# Shaping a minibinder against an XRE family regulator

The starting design was a 72-residue minibinder that laid a five-stranded sheet against its target, an XRE family transcriptional regulator from Streptosporangiales.

Target sequence: MSATPSDPGPLARRLEHLFQTVHPKGGKPYTNVEVAEAINAAAGEKVISQAYVWQLRKGIKDNPTKRHLAALAAFFGVSVLYFFDDEDADNPTAPATKLDLALKDDAVKDVALRAAGLSDETLKTIQDMIDRARTLEGLPAVEQ

Starting design: SKEIEVFIYENIIVYIITRGGIEISISIEYDEDTDSYFIDIDIEYGDDYIIYELRVKTLEEALKIAEEIINQ

Co-folded model of the target and the binder:
Amino acid sequence: MSATPSDPGPLARRLEHLFQTVHPKGGKPYTNVEVAEAINAAAGEKVISQAYVWQLRKGIKDNPTKRHLAALAAFFGVSVLYFFDDEDADNPTAPATKLDLALKDDAVKDVALRAAGLSDETLKTIQDMIDRARTLEGLPAVEQ
Amino acid sequence: SKEIEVFIYENIIVYIITRGGIEISISIEYDEDTDSYFIDIDIEYGDDYIIYELRVKTLEEALKIAEEIINQ
Repeated sequence: MSATPSDPGPLARRLEHLFQTVHPKGGKPYTNVEVAEAINAAAGEKVISQAYVWQLRKGIKDNPTKRHLAALAAFFGVSVLYFFDDEDADNPTAPATKLDLALKDDAVKDVALRAAGLSDETLKTIQDMIDRARTLEGLPAVEQ
Repeated sequence: SKEIEVFIYENIIVYIITRGGIEISISIEYDEDTDSYFIDIDIEYGDDYIIYELRVKTLEEALKIAEEIINQ
């Protein structure tokens, strides 16, 4: 069994999950700047940069130091072990197994990669085009 | 030997330079609020981690700094 290399990796996905689920009550998700500044203020020195946080979330960096992981875990209020548990996707918001199967197709993976970083408006337009193409080919709707 | 990876996204360029156990990442991000470029240089060596941050007015200046670091 082989893993698909198209996703940003388990560290990036686990970190992204924290950004999407842990934020001020009634507020927006934390920015990379906010996280880096809070970590550095708590440490009394520069432990991590906003650019490094961004690189971790994109999967560009996938082997941060223990100090980086400890600082991120402390900020988000989770155990450092959260980042080390990369096998079991008991998390109900991590449908990685089914998504991994869909992304085994290199052409599908390439479309997904090309869509990365596009605006919500542009992504919606692309989704509409894909839905229309699926209808023309007689494929079932992708929903819910 | 020296290896260089380049990542280009909508508003950011990242260079990853690896040599001799040292990893240097140079991030150049356009800041539309100030119409300037934010440069972050992270240097990793073992457990050591050093951050340099600066801002320049033009992309040409930012790329020149990256080139100087890449060639050192």

On the binder's first two strands, F7, Y9, I12, V14 and I16 covered the target's W54 and I60. Its more polar middle strands faced target S49, A51, Y52, Q55 and K61, while the fifth ran along target K46 to S49 and reached H68. The structures, and the direction of every change in binding, were computed predictions that no measurement confirmed.

## Around the target's W54

Trial 1 made I12->R on the second strand, where the isoleucine had rested against target W54. The variant ranked better and became the working design. The arginine kept that contact and added a hydrogen bond to target Q50, probably because its long stem could cover the ring while its tip reached a polar partner. Neighbouring contacts also rearranged, with binder D40 switching from target S49 to Q50.

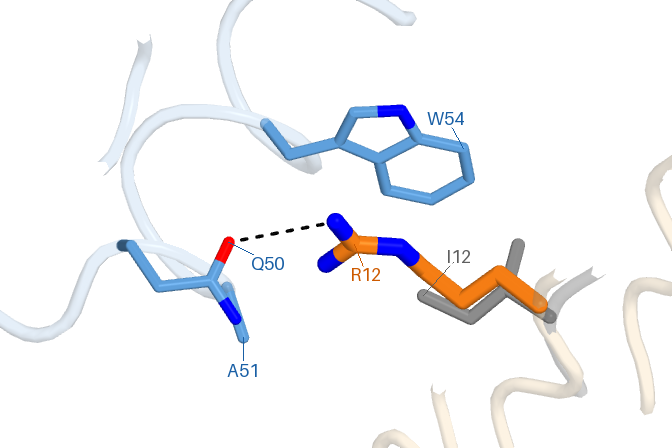
I12->R is shown with the old side chain in gray, the new one in orange, and target Q50, A51 and W54 in blue. These views use one predicted model apiece and draw its polar contacts as dashes; the discussion ignores those that don't recur across predictions.

In trial 2, Y9->D/D47->E replaced a tyrosine lying against target W54 and I60 and a loop residue that grazed target T65. The ranking hardly moved, so neither mutation was kept. Binder D9 still met W54 but lost I60, and E47 only brushed the target, suggesting that neither position contributed much.

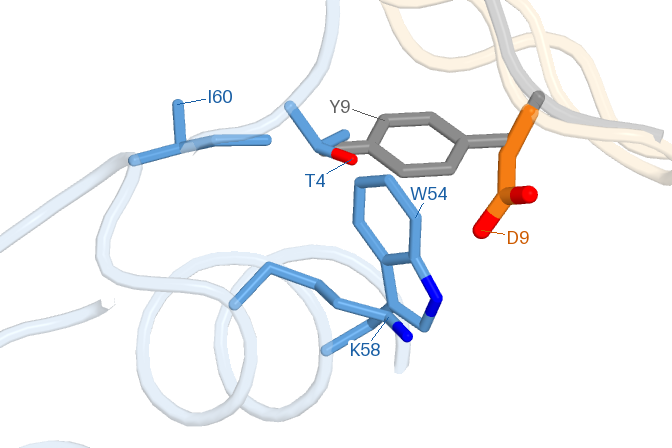
Y9->D appears with target T4, W54, K58 and I60.

## Along the target's K46 to A51

Trial 3 combined D40->N/I51->Y. The aspartate had touched target Q50 and A51, and the isoleucine had lain across target K46, I48 and S49. The modelled interface improved greatly, and both mutations were carried forward. Binder N40 kept the aspartate's partners, while Y51 preserved the packing and added a hydrogen bond to the target's N40 and a backbone one to its K46. Those bonds may have outweighed the loss of links from binder R12 to target Q50 and binder E53 to target K46, though neither mutation was tested alone.

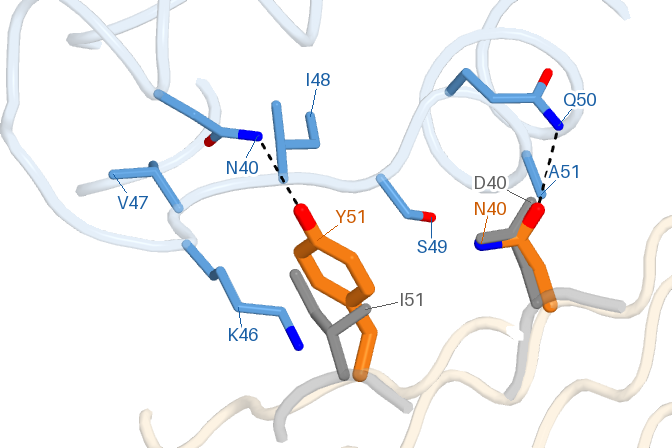
D40->N/I51->Y is drawn with target N40 and K46 through A51.

## From the central polar patch to the flanks

Trial 4 tried E23->A/D42->K. Binder E23 had formed a salt bridge with target K61, while D42 had hydrogen-bonded to target S49 and leaned on Y52. This pair ranked far worse, and the binder could no longer be placed reliably. Removing two acids and adding a positive charge near a target lysine plausibly spoiled the charge match.

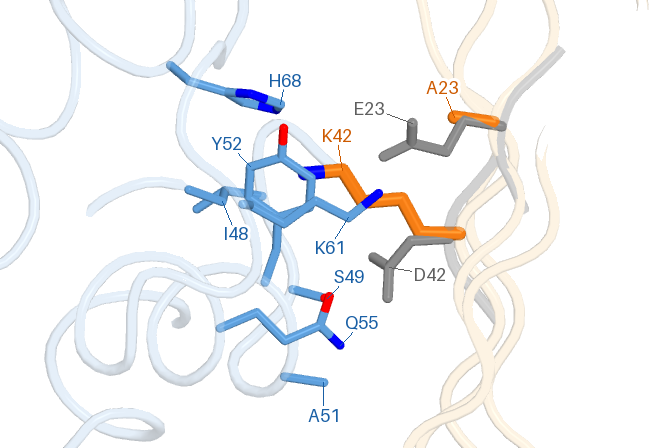
E23->A/D42->K is laid onto the earlier design's pose, near target S49, Y52 and K61.

With I16->A/D47->E, trial 5 changed a side chain that pressed on target I60 and the loop residue beside target T65. It came out far behind in the prediction, with no dependable binding pose. Since D47->E had been tolerated in trial 2, the likelier cause was the loss of hydrophobic bulk against I60.

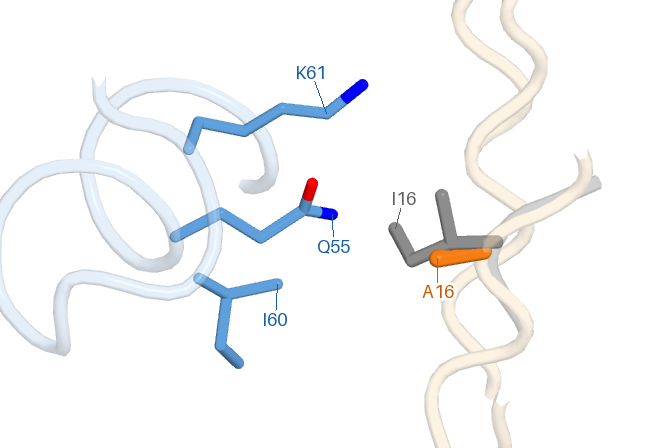
I16->A is overlaid on the earlier pose with target Q55, I60 and K61.

Trial 6, R12->I/E23->K, restored the original residue against target W54 and reversed the charge paired with target K61. The modelled interface deteriorated. Binder I12 still covered W54, but K23 touched K61 without a salt bridge, and Y51 lost its backbone bond to target K46. Both mutations could have contributed, as one undid an earlier gain and the other brought like charges together.

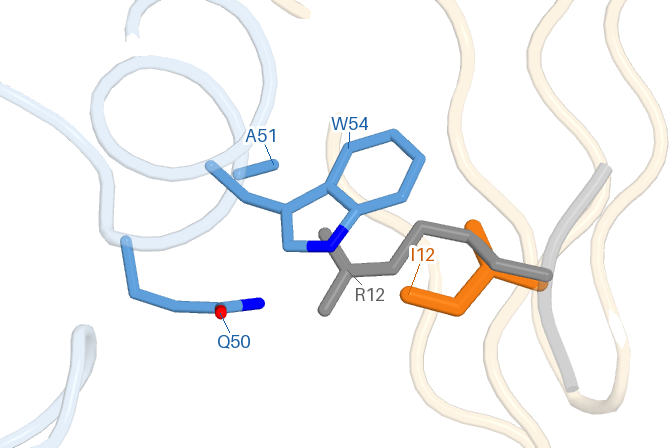
R12->I is seen beside target Q50, A51 and W54.

## Around the target's S49 and A51

Trial 7 exchanged two fifth-strand tyrosines through Y49->V/Y51->D. Binder Y49 had nestled among target V47, I48, Y52 and H68 while hydrogen-bonding to S49, and Y51 had engaged target N40, K46, I48 and S49. The variant ranked far worse and found no convincing placement. Shorter side chains presumably could not span this surface, although the two effects could not be separated.

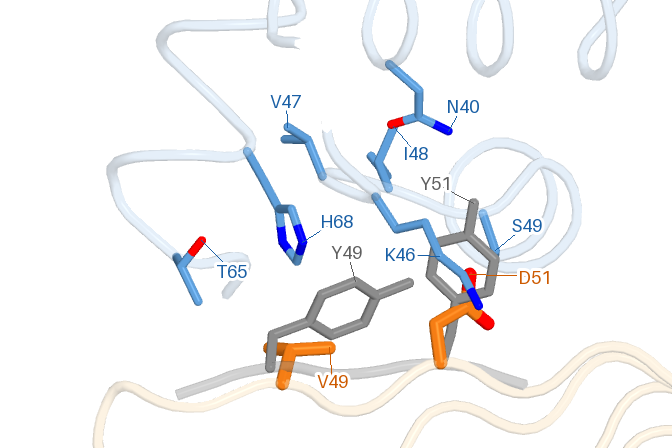
Y49->V/Y51->D is laid onto the earlier pose with target N40, K46 through S49, T65 and H68.

Trial 8 made D42->Y alone, at the aspartate contacting target S49 and Y52. The modelled interface deteriorated sharply, leaving the pose uncertain. A bulky ring probably fitted poorly where a short, charged hydrogen-bond acceptor had sat.

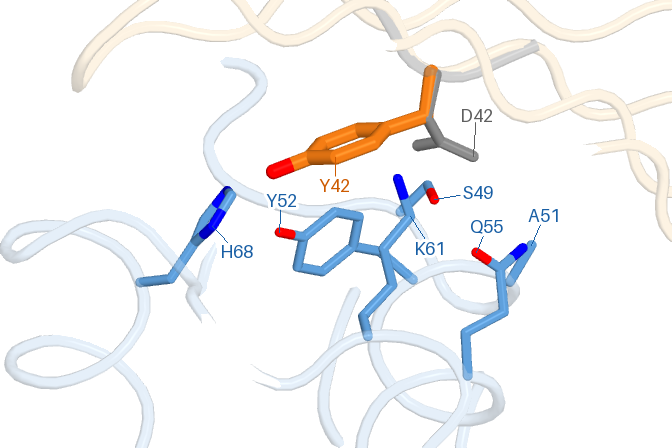
D42->Y is superimposed on the earlier pose, with target residues including S49, A51 and Y52.

In trial 9, S27->V/N40->T altered a serine that only skimmed target A51 and Q55, and an asparagine that bonded to target Q50 and touched A51. The pair came out ahead and entered the working design. V27 now sat firmly against A51 and Q55, while T40 kept A51 but gave up Q50. Binder S25 moved its hydrogen bond from target K61 to Q55, and F7 lost its contact with target I60. Both new residues were beta-branched, a shape that suits strands, so either might have steadied the sheet around the small target alanine.

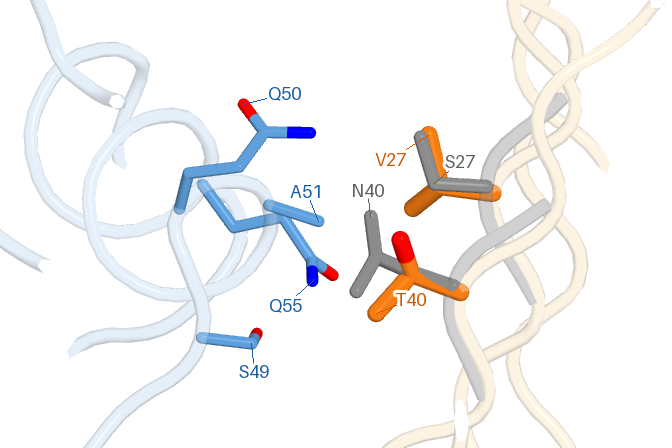
S27->V/N40->T is shown facing target S49, Q50, A51 and Q55.

## The binder's first loop and fifth strand

Trial 10 introduced E10->W/E53->M. Binder E10 sat in a loop without a steady partner, and E53 lightly touched target S49 and Q50. The result ranked far worse. Neither new side chain made a lasting contact, but the pose shifted, bringing binder I69 against target M129 and breaking contacts with target Q55 and the backbone bond to K46. The local contacts did not explain that movement.

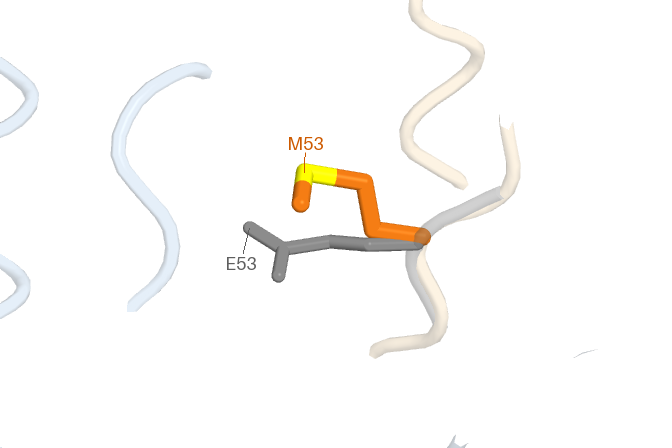
E53->M is shown with the old binder laid onto the new pose and no target residue near enough to draw.

Trial 11 tested Y49->L, replacing the tyrosine that contacted target V47, I48, S49, Y52 and H68. It fell far behind the working design. Leucine retained Y52 and H68 but lost V47, I48 and the hydrogen bonding to S49, suggesting that hydrophobicity could not substitute for tyrosine's reach and hydroxyl group.

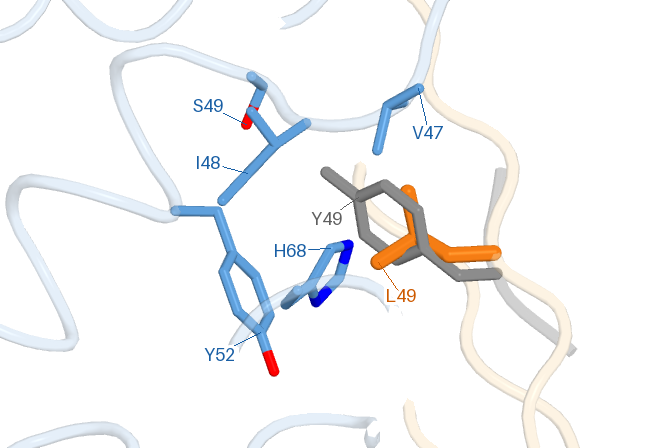
Y49->L appears among target V47, I48, S49, Y52 and H68.

Trial 12 changed the same tyrosine, with the same partners, by Y49->N. This ranked worse, though by less than leucine had. Asparagine held only target H68, through packing and a hydrogen bond. That polar link may have recovered part of what was lost with the ring.

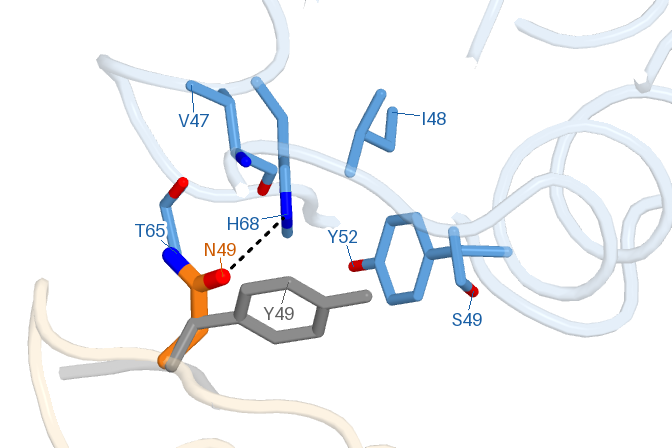
Y49->N is drawn with target V47, I48, S49, Y52, T65 and H68.

## Facing the target's Y52 and Q55

For trial 13, S25->G/D42->G replaced the serine bonded to target Q55 and the aspartate at target S49 and Y52. The modelled interface deteriorated badly. The binder adopted a different pose, in which the G25 backbone bonded to target Q50 and G42 scarcely reached that residue. Missing polar side chains and more flexible strands were both plausible causes.

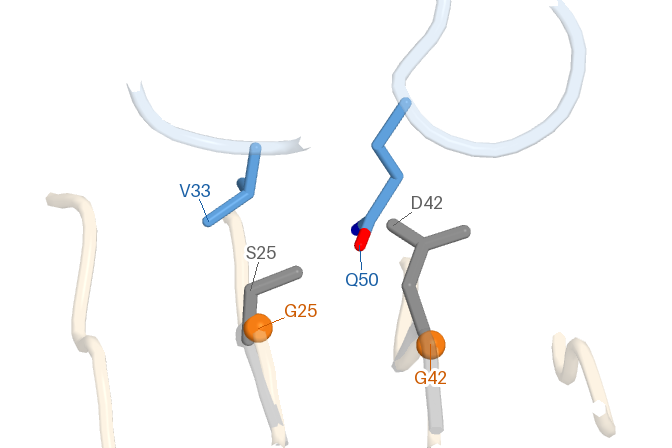
S25->G/D42->G is shown near target V33 and Q50, with the old binder laid onto the new pose.

Trial 14 made S25->P/E44->D, changing that serine at target Q55 along with a glutamate that lay against target Y52, hydrogen-bonded to it and paired with K61. The variant came out far behind. P25 touched Q55 and K61 without a hydrogen bond, and D44 kept only the bond to Y52. Binder V27 also lost Q55, while Y9 and E10 gained contacts at the rim. Proline may have distorted the strand, and aspartate may have been too short for the salt bridge.

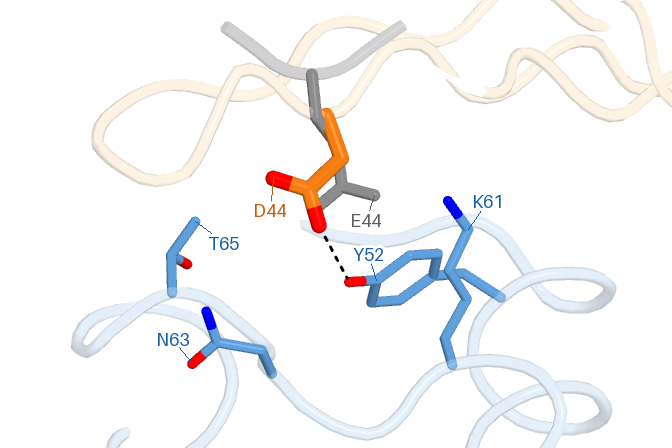
E44->D is pictured with target Y52, K61, N63 and T65.

## The rim near the target's W54 and Q50

Trial 15 placed Y9->E where the tyrosine met target W54 and I60. It ranked about level, and the working design stayed as it was. Glutamate kept W54, while binder F7 took up I60 and E10 reached target W54 and K58, perhaps compensating for the missing ring.

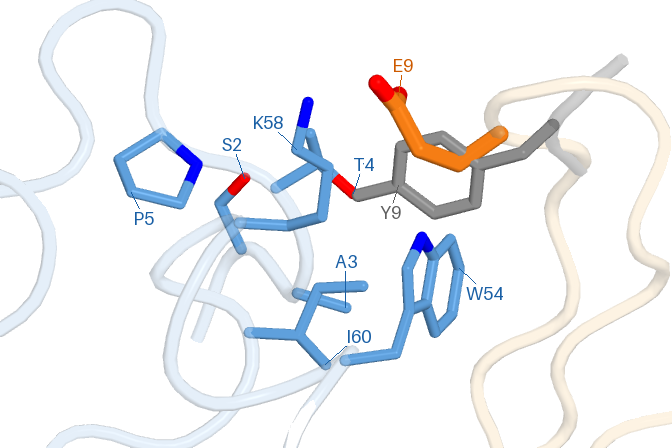
Y9->E is shown with target S2 through P5, W54, K58 and I60.

Trial 16 put the opposite charge at that W54 and I60 contact, with Y9->R. The prediction was essentially unchanged, and tyrosine was retained. Arginine lay against target W54 and K58 and bonded to the K58 backbone, while binder F7 and E10 adjusted as in trial 15. Tolerance of either charge suggested a permissive edge, where extra contacts added little.

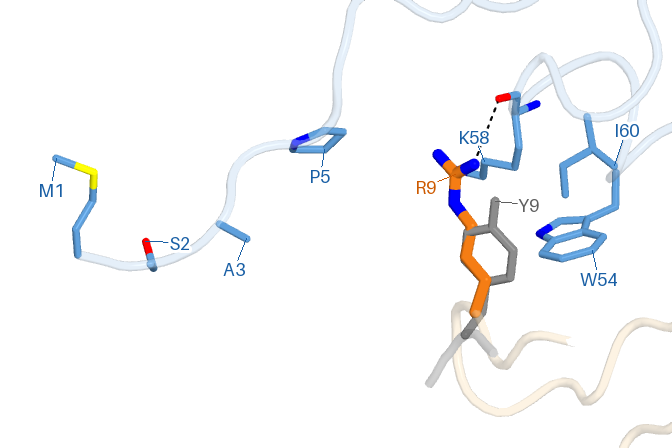
Y9->R appears with target residues including W54, K58 and I60.

Trial 17 paired E10->G/F38->L, at a loop residue with no consistent target contact and a fourth-strand residue that just brushed target Q50. It ranked far worse. The binder took a different pose, with neither replacement steadily touching the target. Direct contacts offered no explanation, although a change in the binder's own turn or sheet was possible.

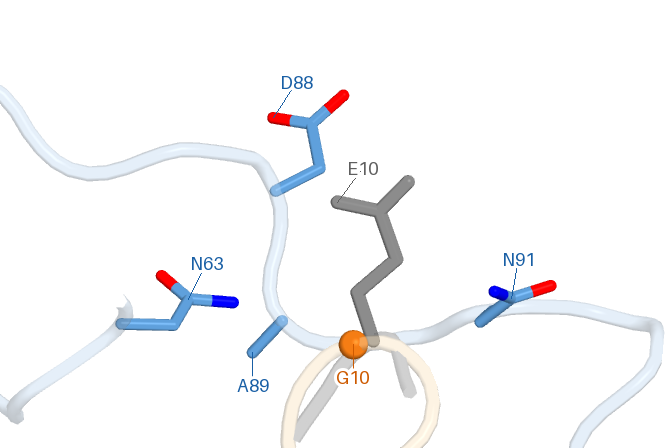
E10->G is shown near target N63, D88, A89 and N91, with the old binder laid onto the new pose.

## The whole interface

The best design was the one from trial 9, which ranked far better than the start and differed from it by I12->R/S27->V/D40->T/I51->Y. Its interface was predicted with confidence.

Final design: SKEIEVFIYENRIVYIITRGGIEISIVIEYDEDTDSYFITIDIEYGDDYIYYELRVKTLEEALKIAEEIINQ

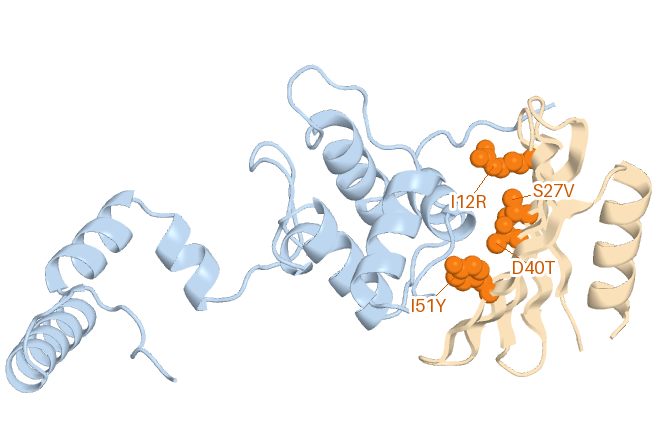
The final complex is shown with the target in pale blue, the binder in pale orange, and side chains that differ from the start as orange spheres.

For this target, the predictions favored a polar centre flanked by close packing. On one flank, binder position 49 preferred tyrosine, with its ring among target V47, I48, Y52 and H68 and hydrogen bonding to S49. Another tyrosine at binder position 51 was part of the largest gain. On the other flank, arginine at 12 ranked above isoleucine against target W54, and a sizeable hydrophobic residue at 16 appeared to suit target I60.

In the centre, the favored binder had a short acid at 42 for target S49, glutamates at 23 and 44 for target K61, serine at 25 for target Q55, and compact branched residues at 27 and 40 around target A51. Of these, only position 42 was tested alone.

The predictions argued against replacing binder Y49 or D42, and against combinations that put positive charge near target K61 or glycine or proline in the central strands. Binder position 9 offered room for variation, but sparse contact was no guarantee of freedom, since both paired changes involving binder E10 moved the pose and ranked far worse.